Student: A lone glutamate is the only acidic residue in this site, amid many alanines and leucines. The target is a STAS domain-containing protein from Schumannella: MPVSLLTAPVTSTAPLAVDLEVDGALDAAAVLRLRRDVVASQVDGPAIVLVDVTGVDRVTASGIAGLLELLRIARSAGGELRVVGESAGLATARAALQLTTVVAVYRGRAHALAGIA

The starting binder is: MTKEDLDYIIEFLEEAKDDPFAWEIFQSAAGIFMKAIDHPRVKKVLKAMEKNDKKAYKEELEELKKE

A model of the two together, with the target as the first chain:
Amino acid sequence: MPVSLLTAPVTSTAPLAVDLEVDGALDAAAVLRLRRDVVASQVDGPAIVLVDVTGVDRVTASGIAGLLELLRIARSAGGELRVVGESAGLATARAALQLTTVVAVYRGRAHALAGIA
Amino acid sequence: MTKEDLDYIIEFLEEAKDDPFAWEIFQSAAGIFMKAIDHPRVKKVLKAMEKNDKKAYKEELEELKKE
């Protein structure tokens, strides 16, 4: 019914989007860099953090645990964290750790902003 | 849980065991893993991590590997 909801260009109610990326290993070092950026992204109000993993060719256990921590940090500030791109290693980890409903992975930036996995 | 999934989880827990940096991160996330993973033995290992009890962690992980 209300078209205004679908086109709600009400910019004051839309959270900011912050684009981050990881290339190479999603590991402890990558998570530390991301953590700084995620915390900073929430200072001026809730933001949706988009983490692009398309360039990720290796995923460590520290990377997965850290990603969950970053999600918690963003959500506790009223924001959100969404993963963008395809990484076979991340997909395997999500399935094994039963996290497919916890960490949503989006095909591209537009899908991630729309919440359409 | 499949054997492949369990094997992945064991490698995951082994990696965290010997990396103080990884340990810190995993400890903060242990509650999420415990809620998501429906495996009593894995939950025991994660509980030890949550309590920052490396001795119990190592012991429980060795028991888990015997499955």

How do they meet?

Tutor: Mainly through the binder's first two helices, which lie against target residues including A61, A65, L68 and L97. That target glutamate is E69. Every structure and outcome here is computed, with nothing measured. Each design is compared with its parent, the best so far.

Student: What does E15F do?

Tutor: Predicted affinity decreases, so the parent stays. Binder E15 hydrogen-bonds to the backbone of target A61, at the start of a helix. Phenylalanine's side chain cannot do that, which may be why no reliable pose emerges.

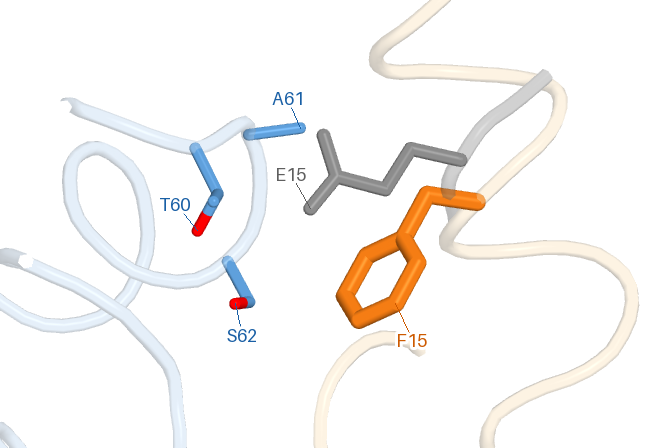
E15F beside target T60, A61 and S62, with the old side chain gray, the new one orange and target residues blue. Dashes in these pictures mark polar contacts in a single prediction; a bond that most other predictions lack is treated as absent in the text.

Student: And F21R/S28N?

Tutor: Predicted affinity is about the same, and neither swap is kept. Arginine retains the old ring's contact with target L32 but loses target A28. Position 28 trades a faint touch on target E69 for one on target R72.

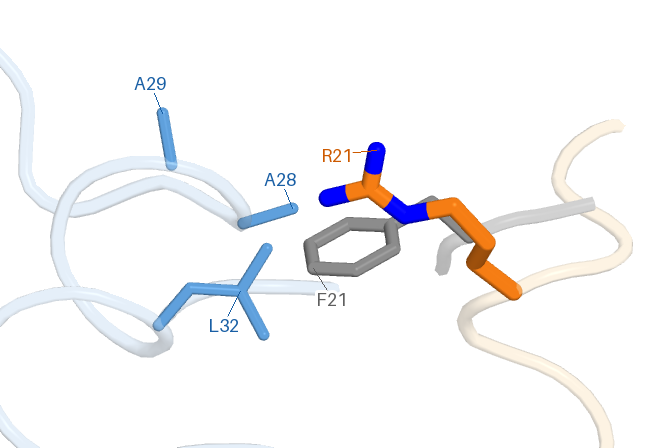
F21R with target A28, A29 and L32.

Student: What about I9T/I25V?

Tutor: Computed binding holds level, leaving the parent in place. Threonine still meets target L97 and adds a hydrogen bond to the backbone of target A96, while valine still rests on target A65. Binder I32 and F33 lose some packing, perhaps offsetting the gains.

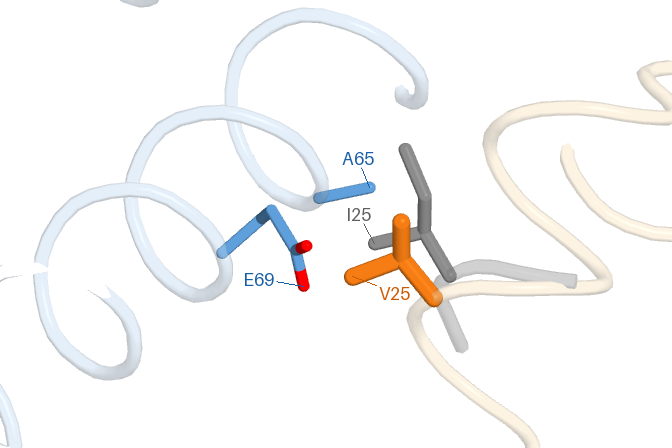
I25V with target A65 and E69, the old binder laid onto the new pose.

Student: How does Y8L/E15W/I25A fare?

Tutor: Computed binding goes down, and the design is dropped. It has no trustworthy pose to inspect. Binder Y8 had covered target T92, A93 and A96, and E15 is replaced again, but no swap can be singled out.

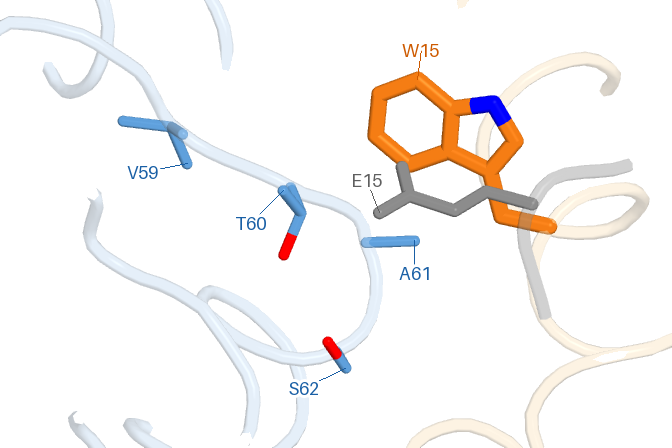
E15W near target V59, T60, A61 and S62.

Student: What happens with D5E?

Tutor: Predicted affinity is far higher, making this the parent. One extra methylene lets this first-helix residue reach target A95 as well as A96. The pose shifts, with binder D19 now hydrogen-bonding to target S62 and F21 meeting target A65. The gain may owe more to that reseating than to the small added contact.

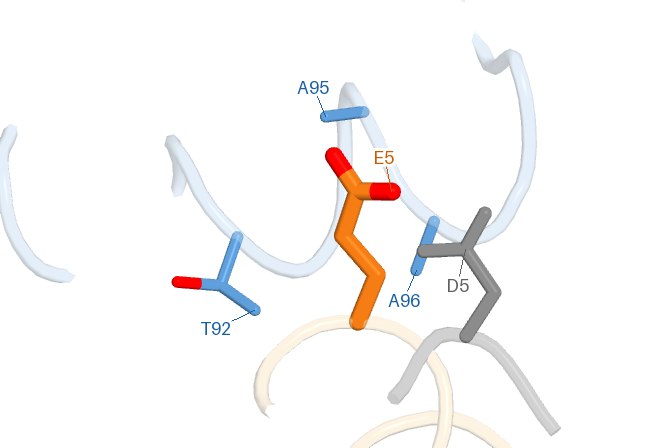
D5E with target T92, A95 and A96.

Student: And F21Y/A29F?

Tutor: Predicted affinity increases, and both swaps carry forward. On the second helix, tyrosine keeps the ring against target A65 and G66 and adds a hydrogen bond to target E69. Binder A29 had no lasting contact, whereas phenylalanine reaches target L68, R72 and V102. Binder S28 also gains a hydrogen bond to R72. Either swap could be responsible.

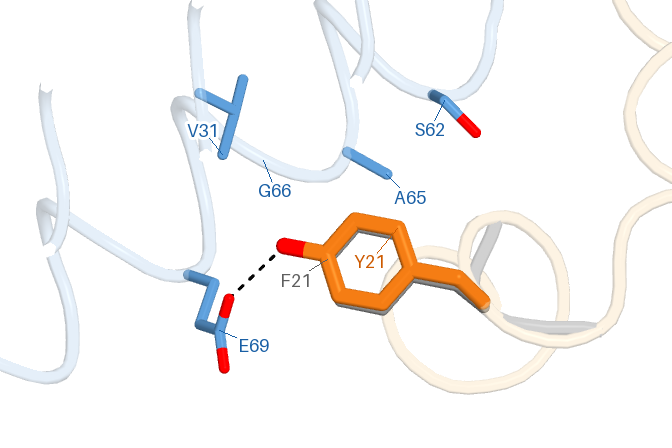
F21Y with target V31, S62, A65, G66 and E69.

Student: What comes of S28W/A36N?

Tutor: Predicted affinity is lower, so both are discarded. Tryptophan leans on target R72 in place of serine's hydrogen bond, and binder F29 loses that arginine. Asparagine bonds to the backbone of target Q98 but gives up target T101. Binder F33 also loses hydrophobic contacts, so the new bulk may disturb neighbouring packing.

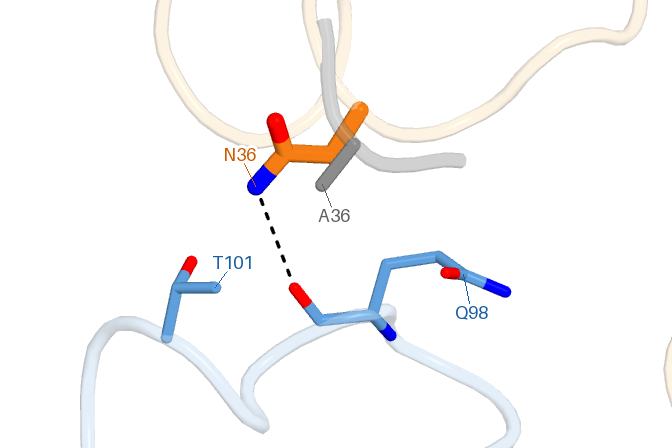
A36N with target Q98 and T101.

Student: How about E4K/Y57F?

Tutor: There is no real change in predicted affinity, and the parent stands. Lysine only grazes target T92, where glutamate made a hydrogen bond, so that bond seems dispensable. Binder position 57, on the fourth helix, stays off the interface.

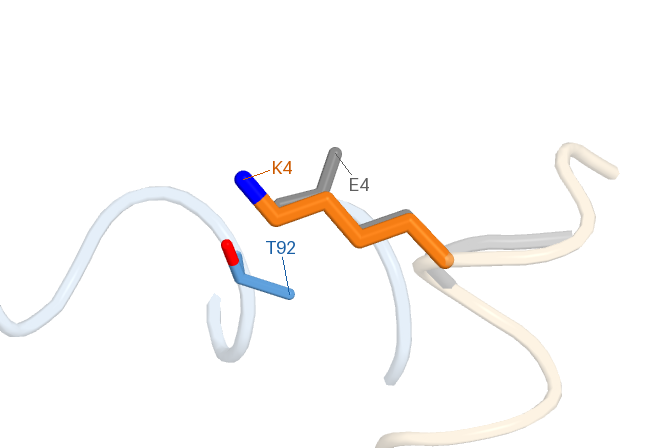
E4K beside target T92.

Student: And F12A/A36G?

Tutor: Computed binding goes down, and we keep the parent. Binder F12 lay against target A61, I64 and L97, while alanine merely brushes A61. Glycine loses most of the contact with target Q98 and T101, and could also loosen the helix. Their shares cannot be separated.

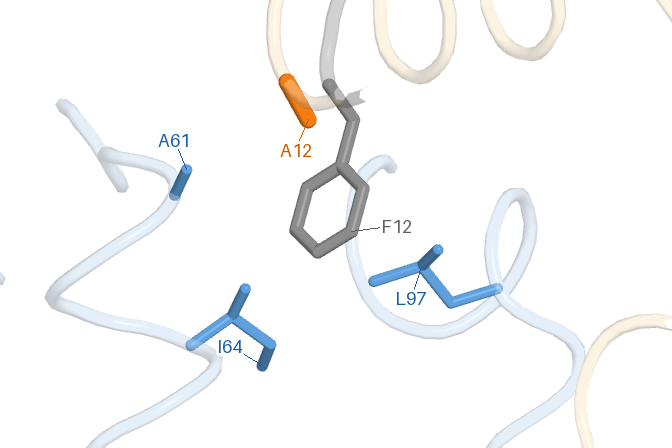
F12A with target A61, I64 and L97.

Student: What does F12V/E15N/I25L give?

Tutor: A large decrease in predicted affinity rules it out. Valine scarcely reaches target I64, and asparagine loses the hydrogen bond to target A61. Leucine preserves contact with target A65 and E69, so suspicion falls on the first helix.

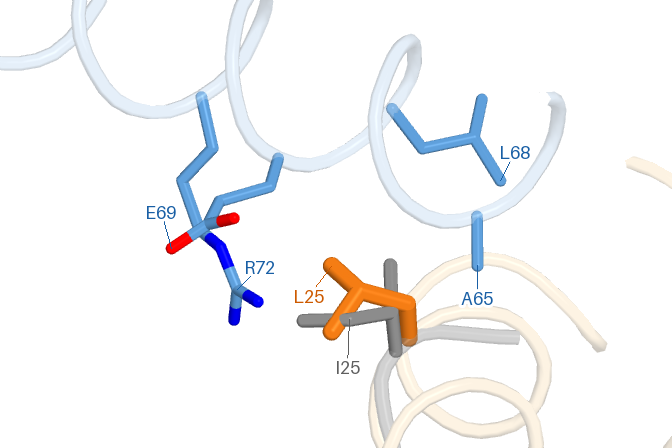
I25L with target A65, L68, E69 and R72.

Student: What about S28D alone?

Tutor: Predicted affinity is essentially unchanged, and the swap is set aside. The hydrogen bond to target R72 becomes a salt bridge. The charges match, but the cost of shedding water may cancel the benefit.

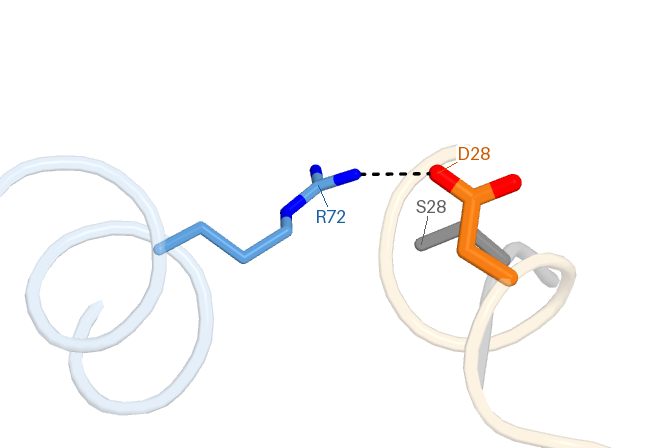
S28D with target R72.

Student: And E15R/F29Y/A36L?

Tutor: Computed binding goes down sharply, so the parent remains. Arginine loses glutamate's bond to the target A61 backbone. Tyrosine bonds to the backbone of target L68 but leaves target V102, and leucine only skims target Q98, T101 and V102. Binder E4 and E5 lose contacts too.

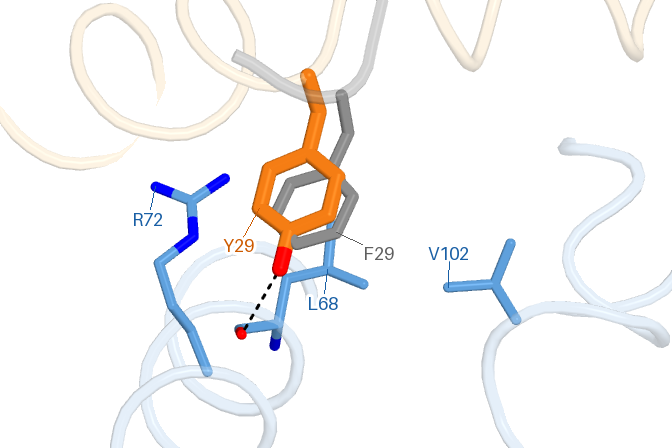
F29Y with target L68, R72 and V102.

Student: How does I9Y/D19Y/I25V turn out?

Tutor: Predicted affinity is much lower, and nothing is kept. Binder D19, in a loop, bonded to target S62. Tyrosine there spreads from target A28 and L32 across to E69, and the pose shifts. Position 9 moves from target A96 to L97, valine leaves target A65, and binder E5 loses target A95. A broad new contact may not repay displacing the others.

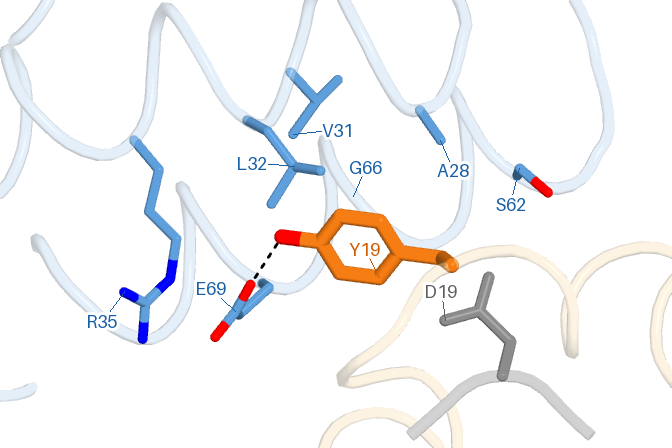
D19Y with target A28, V31, L32, R35, S62, G66 and E69, the old binder laid onto the new pose.

Student: What about E5F/E15D?

Tutor: Predicted affinity decreases steeply, and the parent holds. Phenylalanine still meets target A95 and A96, but aspartate loses the bond to target A61. It has glutamate's charge yet appears too short, though E5F may contribute to the loss.

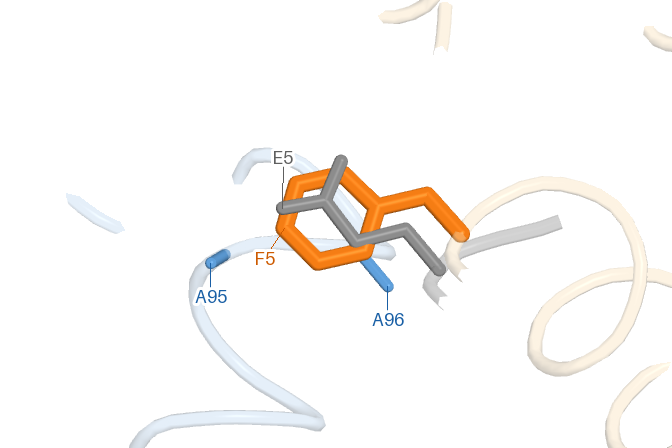
E5F with target A95 and A96.

Student: And Y21I?

Tutor: Computed binding goes down a long way, so tyrosine stays. Its ring covered target S62, A65 and G66, and it hydrogen-bonded to target E69. The shorter, branched isoleucine holds none of these. This lone swap shows that the position matters, probably through both reach and bonding.

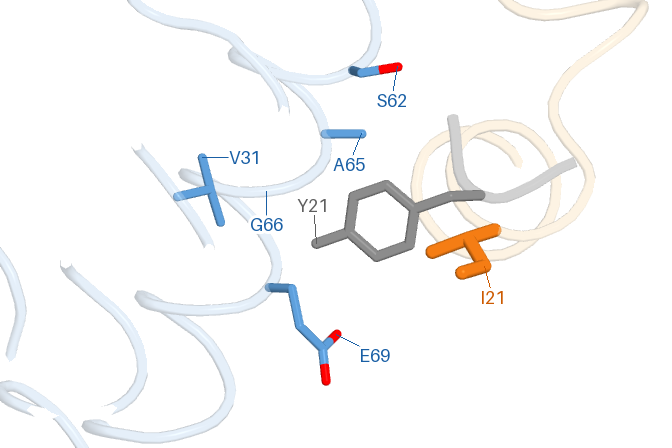
Y21I with target V31, S62, A65, G66 and E69.

Student: What does F29Y do by itself?

Tutor: Predicted affinity stays about level, and phenylalanine is retained. The ring still meets target L68, R72 and V102, and a new hydrogen bond to R72 brings no evident benefit. This suggests that the loss with E15R/F29Y/A36L involved the other swaps.

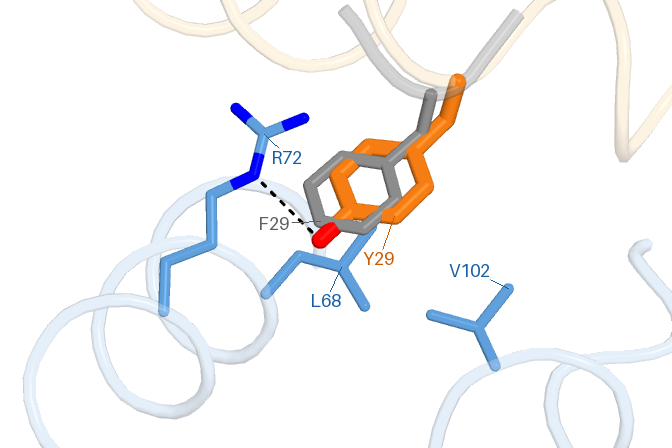
F29Y beside target L68, R72 and V102.

Student: And L13F/S28D/M34I?

Tutor: Predicted affinity is higher, giving a new parent. Aspartate forms the salt bridge to target R72, which made little difference alone. Binder positions 13 and 34 have no persistent target contact before or after. Elsewhere, binder Y21 gains a hydrogen bond to target R35, and I9 meets target L97. Altered packing inside the binder is possible, but the contacts leave the cause open.

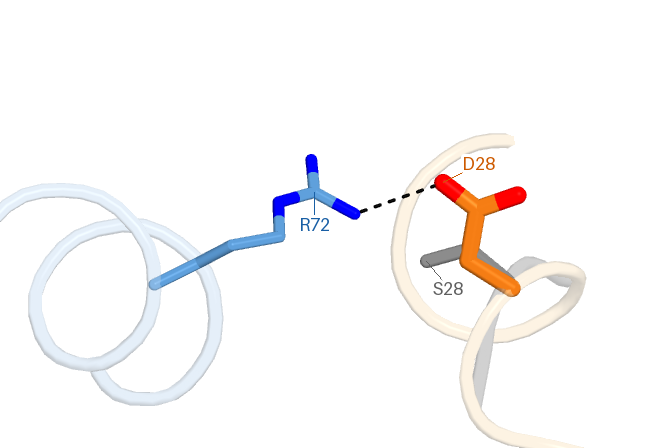
S28D beside target R72.

Student: What happens with E4K/F12V/F26L?

Tutor: Computed binding goes up, and all three carry forward. Lysine gives up the bond to target T92, valine keeps target A61 but loses L97, and leucine keeps target A65 but loses I64 and L68. Binder Y8 gains a hydrogen bond to the backbone of target V59. Such mostly reduced contacts do not explain the gain. F12V is evidently tolerated here, with E15 intact.

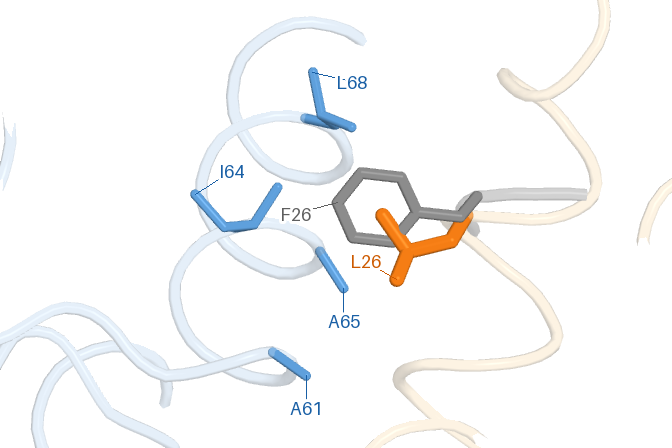
F26L with target A61, I64, A65 and L68.

Student: Which design is best overall?

Tutor: That last one, with a confidently modelled interface and far higher predicted affinity than the start: MTKKELDYIIEVFEEAKDDPYAWEILQDFAGIFIKAIDHPRVKKVLKAMEKNDKKAYKEELEELKKE

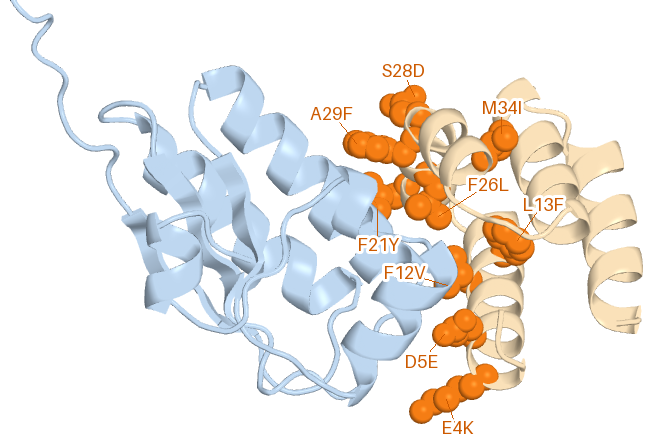
The final complex, with the target pale blue, the binder pale orange and side chains that differ from the start as orange spheres.

Student: So what does this target want from a binder?

Tutor: On the first helix, the predictions favor glutamate at 5 against target A95 and A96, and glutamate at 15 bonding to the target A61 backbone. Binder Y8 and I9 cover the patch from target T92 to L97, and loop residue D19 bonds to target S62.

On the second helix, they favor tyrosine at 21, lying over target A65 and G66 and bonding to E69 and R35. An aromatic ring at 29, together with binder F33, covers target L68, L97, L99 and V102. Serine or aspartate at 28 suits target R72, while positions 12 and 26 can take smaller hydrophobic side chains in the right company.

Avoid replacing binder E15, since every design that does so has lower predicted affinity, and avoid isoleucine at 21. Tyrosine at 19, tryptophan at 28 and replacements for binder A36 are suspect, though seen only in combinations. An extra hydrogen bond or salt bridge is no guarantee of higher predicted affinity.